Scientist: The target is a cytoplasmic protein from Micromonospora: MATFDEWLTAYDVVYRALPATSDLACPNCGHRTLRIVFTARPAAAEGYVSFWCDTCLEGIYVSRAPVPPGVTARSTDEPSEERNRGIPDYRLVT

The starting nanobody, numbered sequentially along its chain, is: EVQLVESGGGLVQPGGSLRLSCAASGFTFSDYAMSWVRQAPGKGLEWIGRINQYGSEIYNPSLESLVTISRDNSKNTLYLQMNSLRAEDTATYYCARGNVGGYDSSGYYSADVWGQGTTVTVSS

Co-folded model of the target and the binder:
Amino acid sequence: MATFDEWLTAYDVVYRALPATSDLACPNCGHRTLRIVFTARPAAAEGYVSFWCDTCLEGIYVSRAPVPPGVTARSTDEPSEERNRGIPDYRLVT
Amino acid sequence: EVQLVESGGGLVQPGGSLRLSCAASGFTFSDYAMSWVRQAPGKGLEWIGRINQYGSEIYNPSLESLVTISRDNSKNTLYLQMNSLRAEDTATYYCARGNVGGYDSSGYYSADVWGQGTTVTVSS
């Protein structure tokens, strides 16, 4: 099982590369299905981040991060079903 | 010598606010994730949150609405803003170089340098 610190490391690698796509293997299962979604208030420079693996359905939640140039954040003004479209109920790593 | 020195602790009334500072020296501050941890009297460590070198913040979910971590790389200083303080927030507060986290009370600690702590007392 991947540790919280290993998930943080994977997140930092993916974040640093944005808006470019990362080909990083999931720290837990090794599949290349990591996903990252930013959600922010309109015009806000920062938002919260959902970061998970679509294969093993584990991940982390990042409370606040700057939205990198070239990254489209979802809007907190949208209904929750639109904001969360395509984000599974992944398990937060402990 | 790598050093972290916390300051800003003291006595505060319930409902009050307080900002703690952590002065870093002896390393390139902007290259490191930095964390806050606290320890209430007679209790184990409780992680508060972490801000990495890119500005990403992760908080203990139970404290997320009460605290804000920030950093000023030009001053080599880490900050913890605390609001709506309660008696249960009485603790020694430590800054640490590295990561803390987890989504349960045990937390994960990979920090390699710790400060001496600053004490916050919330007195009714």
């Amino acid at each position: 099982m991947a540790t919280f610190d290993e998930w943080l490391t994977a997140y930092d690698v993916v974040y640093r590369a944005l808006p470019a796509t990362s080909d990083l293997a999931c720290p837990n299962c090794g599949h290349r299905t990591l996903r990252i979604v930013f959600t922010a208030r309109p015009a806000a420079a920062e938002g919260y981040v959902s970061f998970w693996c679509d294969t093993c359905l584990e991940g982390i939640y990042v409370s606040r991060a700057p939205v990198p140039p070239g990254v489209t954040a979802r809007s907190t003004d949208e209904p929750s079903e639109e904001r969360n479209r395509g984000i599974p109920d992944y398990r937060l790593v402990t | 010598e790598v050093q972290l020195v916390e300051s800003g602790g003291g006595l505060v009334q319930p409902g009050g606010s307080l900002r703690l500072s952590c002065a870093a020296s002896g390393f390139t501050f902007s290259d490191y994730a930095m964390s806050w941890v606290r320890q209430a009297p007679g209790k184990g460590l409780e992680w508060i949150g972490r801000i990495n070198q890119y500005g990403s913040e992760i908080y203990n979910p139970s404290l997320e609405s009460l605290v804000t971590i920030s950093r000023d790389n030009s001053k080599n200083t880490l900050y913890l803003q605390m609001n709506s303080l309660r008696a249960e927030d009485t603790a020694t507060y430590y800054c640490a170089r590295g990561n803390v986290g987890g989504y349960d009370s045990s937390g994960y600690y990979s920090a390699d340098v710790w400060g001496q702590g600053t004490t916050v007392t919330v007195s009714s």

None of these binders has been made or tested, so all structures and outcomes are predictions.

In the first round, what do the binder swaps Y59→H in CDR2 and G101→A in CDR3 do?

Colleague: Predicted binding is weaker. Y59 lies against target S63 and hydrogen-bonds to it through the backbone, while G101 grazes target F4. The variant cannot be placed reliably, so contacts don't explain the loss. The starting design stays.

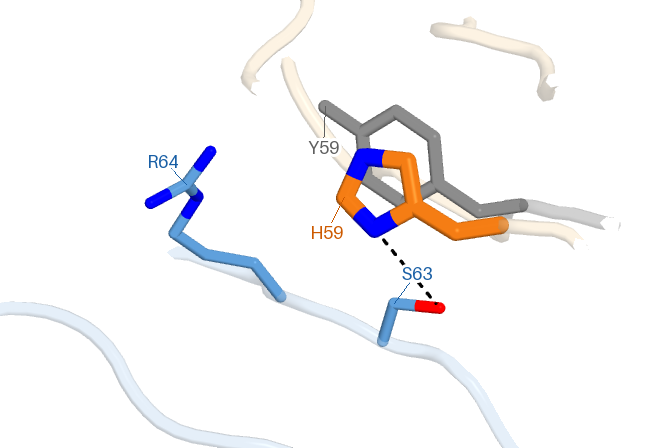
Y59→H is shown near target S63 and R64, with the old side chain gray, the new one orange and target residues blue. These views use one predicted model apiece and draw its polar contacts as dashes; some don't hold up in repeat predictions, and the text doesn't count them.

Scientist: What about G55→N in CDR2?

Colleague: It is predicted to stabilize the complex. Glycine only brushes target R64, A65 and P66, whereas asparagine rests against P66, probably covering surface that glycine cannot reach. This becomes the running best.

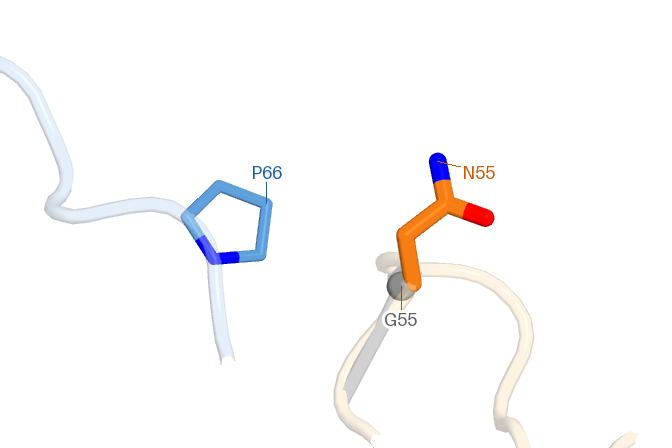
G55→N is shown with target P66.

Scientist: And Y59→T with Y108→F in CDR3?

Colleague: Computed binding goes down sharply, so neither is kept. T59 retains the backbone hydrogen bond to target S63 and trades the ring's packing for another hydrogen bond. Position 108 has no lasting target contact with either ring. That hardly explains so large a drop, and neither swap can be singled out.

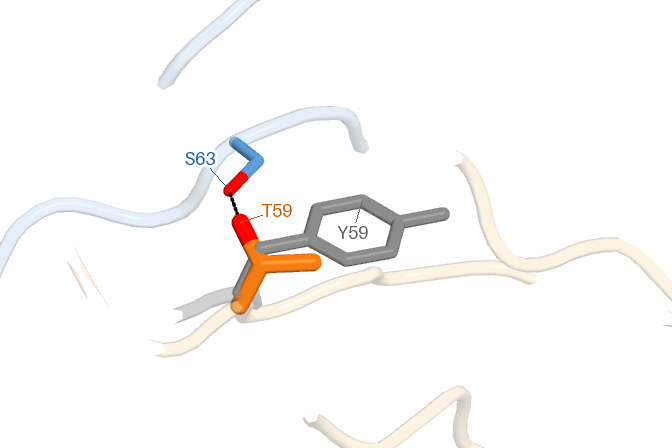
Y59→T is shown with target S63.

Scientist: Suppose Y59→T comes with E57→S, also in CDR2?

Colleague: That is a poorer predicted binder, and it is dropped. Serine preserves the backbone hydrogen bonds with target S63 and R64, and removes a negative charge near target E46. But glutamate's packing and salt bridge with R64 disappear, as does Y59's packing on S63. Those losses may outweigh both the eased repulsion and a new backbone hydrogen bond from binder I69 to R64.

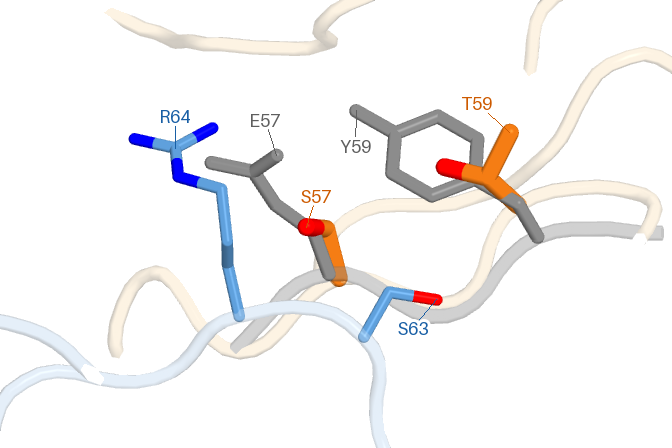
E57→S and Y59→T are shown with target S63 and R64.

Scientist: How does G102→Y in CDR3 fare?

Colleague: It is predicted to be harmful, so glycine stays. G102 skims target F4, while tyrosine finds no steady partner. The loop may need glycine's flexibility or small size here.

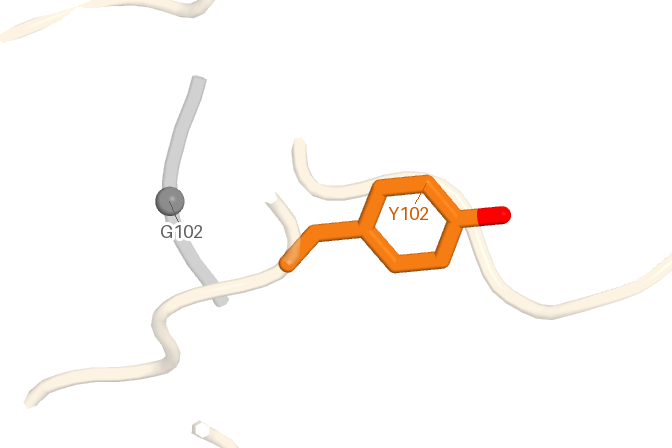
G102→Y is shown with the old binder laid onto the new pose and no target residue near enough to draw.

Scientist: What happens with S56→N in CDR2 and Y103→S in CDR3?

Colleague: Predicted binding is stronger, and both join the running best. N56 keeps serine's hydrogen bond and packing with target Y11, and also reaches target Y15 and A65. Position 103 gives up packing against target F4, V93 and T94 for a backbone-to-backbone hydrogen bond with T94. Asparagine may fill its site better, and serine may let the backbones approach, but the credit can't be divided.

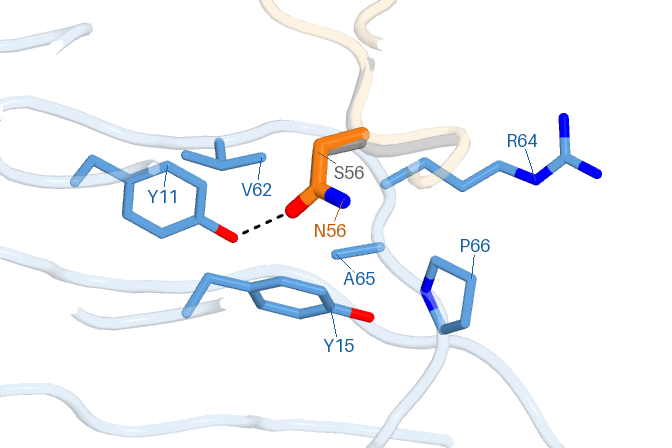
S56→N is shown among target Y11, Y15, V62, R64, A65 and P66.

Scientist: What about Y59→N together with D104→S in CDR3?

Colleague: Computed binding goes up, and both are carried forward. In the preceding design, Y59 only leans on target S63, whereas N59 makes a backbone hydrogen bond to it. Neither residue at 104 holds a target contact. Elsewhere, binder Y54 gains a hydrogen bond to target R16 but leaves target Y15. Binder I58 loses its packing on target L8, and binder N99 its hydrogen bond to target D5. With such mixed changes, the cause is unclear.

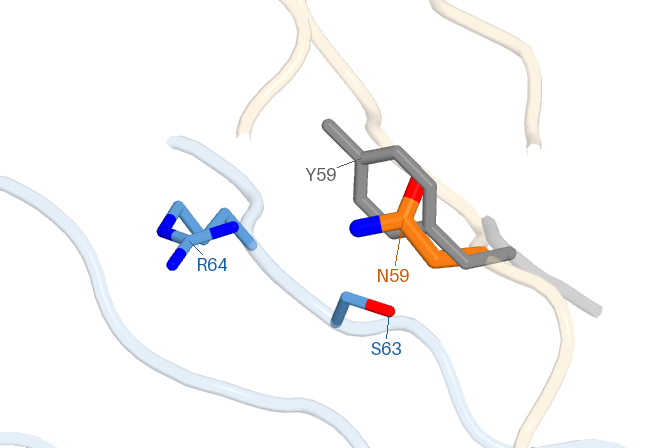
Y59→N is shown with target S63 and R64.

Scientist: And N56→D with S110→W in CDR3?

Colleague: The pair is predicted to destabilize the complex greatly and is discarded. N56 hydrogen-bonds to target Y11 and sits against Y11 and Y15, while S110 hardly reaches target D5. The variant has no trustworthy pose. A negative charge beside those rings and target D12 could be costly, but so could tryptophan's bulk.

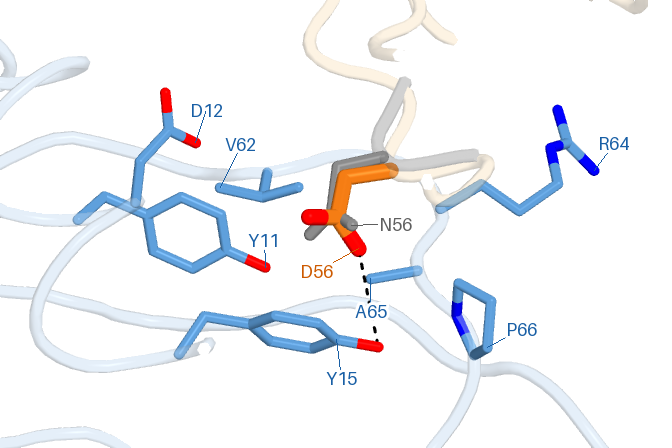
N56→D is shown with nearby target residues, including Y11, D12 and Y15.

Scientist: What do G101→Q and S103→T do in CDR3?

Colleague: Predicted binding is much weaker, so the running best stands. Q101 settles against target F4, and some packing appears elsewhere, but T103 loses the backbone hydrogen bond with target T94. Threonine's branched side chain may hinder that close approach, though glutamine could also contribute.

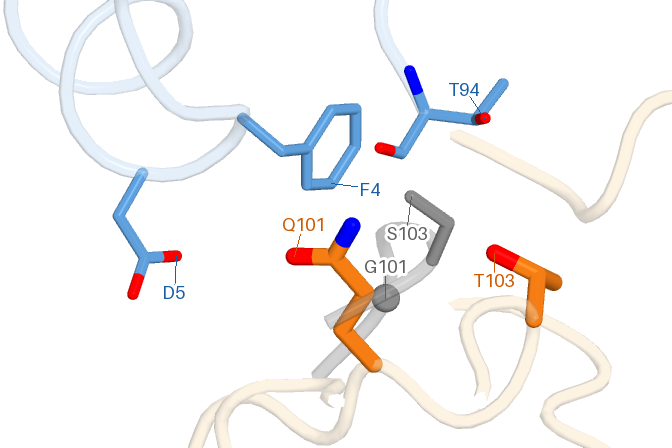
G101→Q and S103→T are shown with target F4, D5 and T94.

Scientist: How about R50→H in CDR2, paired with N56→D?

Colleague: This is a far poorer predicted binder, and neither swap is kept. R50 lies along target L8 and forms a salt bridge with target D12, which a shorter, mostly neutral histidine is unlikely to replace. The new pose is too uncertain to read. Both pairs containing D56 fare badly, casting suspicion on it without isolating it.

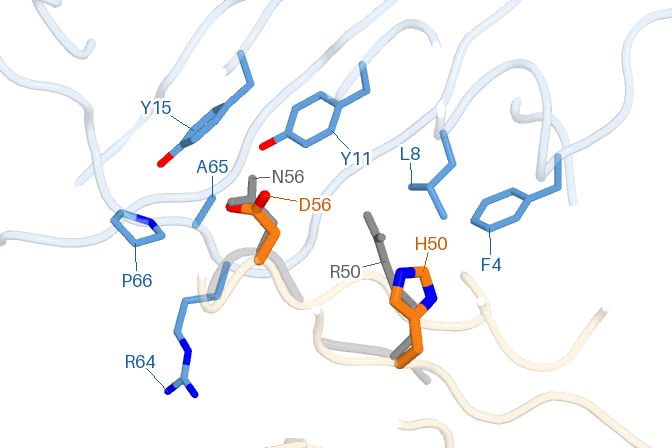
R50→H and N56→D are shown with target residues including L8, Y11 and Y15.

Scientist: And R50→Y alone?

Colleague: It is predicted to be harmless but brings no gain, so R50 stays. Tyrosine keeps the packing on target L8 and loses the salt bridge with target D12, while binder I69 gains a backbone hydrogen bond to target R64. Either the packing matters more than the charge, or the new bond compensates.

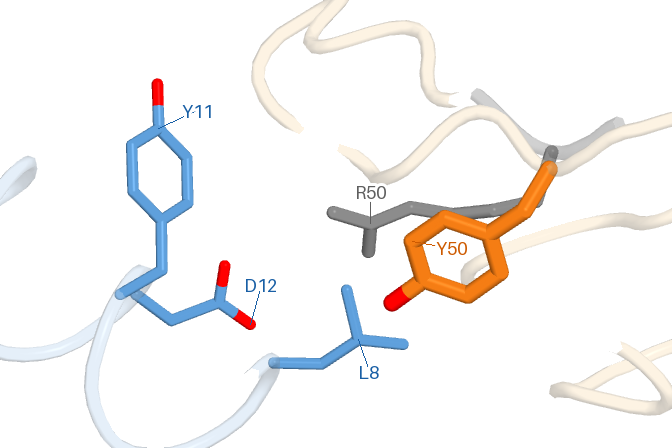
R50→Y is shown with target L8, Y11 and D12.

Scientist: What does N99→G in CDR3 do?

Colleague: Computed binding goes down, and asparagine is retained. Glycine loses the contact with target L8, and binder N52 loses its hydrogen bond to target D12. Gains at binder E57, I58 and I69 apparently don't make up for that. Glycine may also loosen the loop.

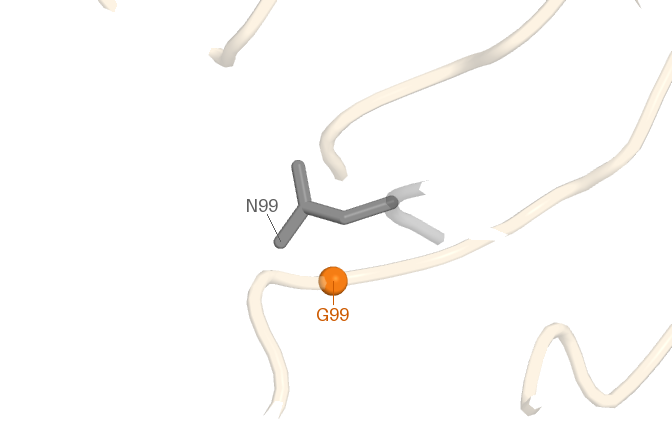
N99→G is shown with the old binder laid onto the new pose and no target residue within drawing range.

Scientist: What about N52→P and I58→T, both in CDR2?

Colleague: They are predicted to be very harmful and are left out. N52 hydrogen-bonds to target D12, and I58 nestles against target F4 and V62. No dependable pose emerges for the variant, so any reason is an inference: proline cannot donate that bond and constrains the backbone, while threonine offers less hydrophobic surface.

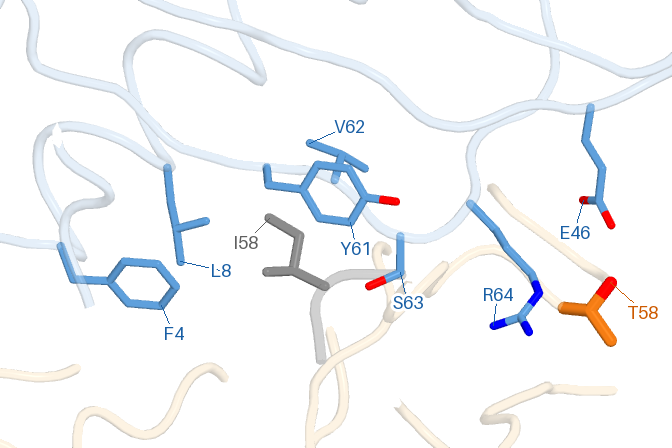
I58→T is shown near target F4, L8 and V62, with the variant laid onto the earlier design's pose.

Scientist: And G101→Y with S110→G?

Colleague: Predicted binding is weaker, so neither carries forward. Y101 presses against target F4 and D5, where glycine only grazes F4, and G110 loses serine's faint touch on D5. Binder I58 and I69 also gain contacts, so the contacts don't explain the decline. Altered loop flexibility is one possibility.

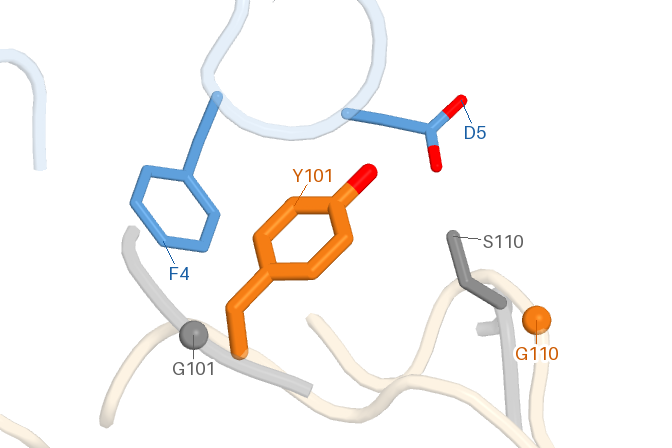
G101→Y and S110→G are shown with target F4 and D5.

Scientist: How do E57→D and S103→T fare together?

Colleague: Computed binding goes down steeply, and the running best is unchanged. D57 keeps the backbone bonds with target S63 and R64, plus the packing and salt bridge with R64. However, T103 loses hold of target T94, and the pose shifts. Threonine again looks suspect, though the shorter aspartate may also pull the binder out of position.

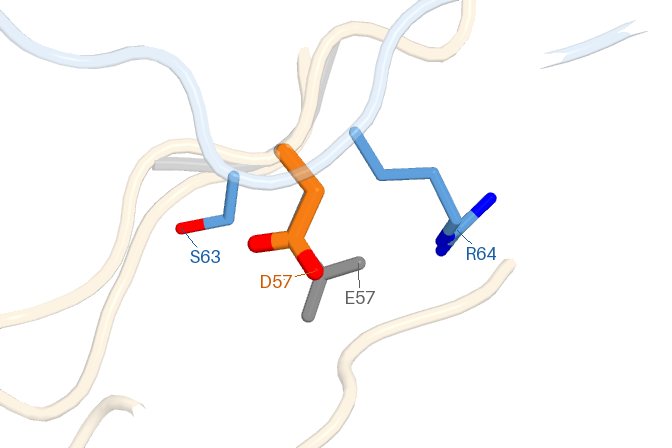
E57→D is shown with target S63 and R64.

Scientist: What about E57→F by itself?

Colleague: It is predicted to destabilize the complex severely, so glutamate stays. Phenylalanine keeps the backbone bonds and lies against target S63 and R64, but cannot form the salt bridge. Binder E64 also loses its hydrogen bond to S63, and binder N59 bonds to S63 differently. Added packing seems a poor substitute for pairing with R64's positive charge.

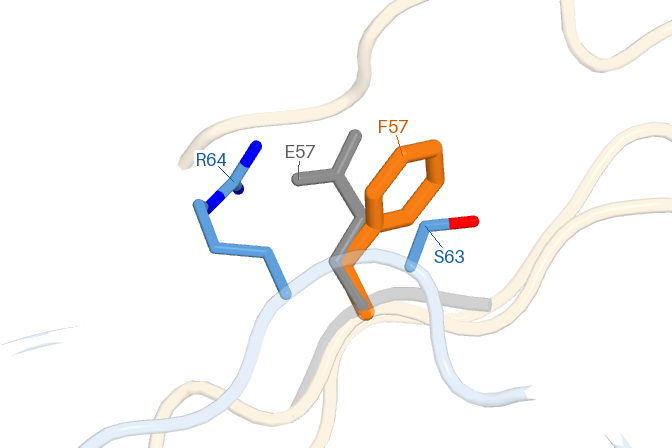
E57→F is shown with target S63 and R64.

Scientist: Which design is best overall?

Colleague: The one carrying G55→N, S56→N, Y59→N, Y103→S and D104→S. It is a far better predicted binder than the start, with a confidently modelled interface. Its sequence is: EVQLVESGGGLVQPGGSLRLSCAASGFTFSDYAMSWVRQAPGKGLEWIGRINQYNNEINNPSLESLVTISRDNSKNTLYLQMNSLRAEDTATYYCARGNVGGSSSSGYYSADVWGQGTTVTVSS

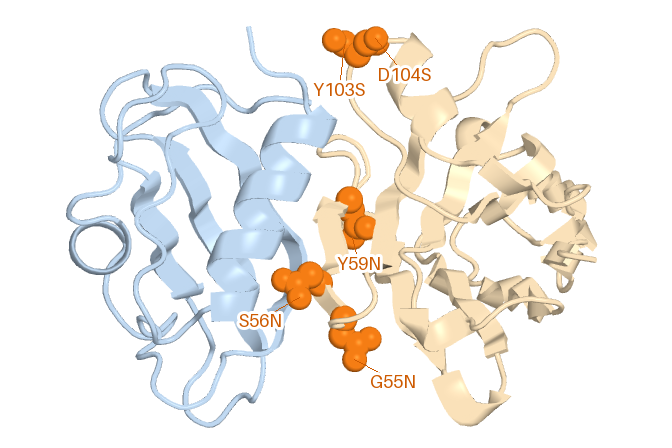
The whole final complex is shown with the target pale blue, the binder pale orange and side chains that differ from the start as orange spheres.

Scientist: So what does this target want from a binder?

Colleague: The predictions favor a CDR2 that pairs its backbone with the target strand at S63 and R64. Glutamate suits binder position 57, adding a salt bridge to R64, while hydrophobic I58 covers target F4 and V62. Asparagine suits 55, against target P66. It is also favored at 56, against target Y11 and Y15, and at 59, beside S63, though those two rest on paired swaps.

Along the target's helical face, binder N52 and Y54 supply hydrogen bonds to target D12 and R16, respectively. Binder N99 and either arginine or tyrosine at 50 cover target L8. In CDR3, the predictions favor small residues: glycine at 101 and 102, and serine at 103, whose backbone pairs with target T94.

Single swaps argue against phenylalanine at 57, glycine at 99 and tyrosine at 102. Paired swaps suggest, less firmly, avoiding aspartate at 56, shorter side chains at 57, and threonine at 59 or 103. Extra packing alone does not reliably improve predicted binding, especially when a salt bridge or backbone hydrogen bond is lost along with it.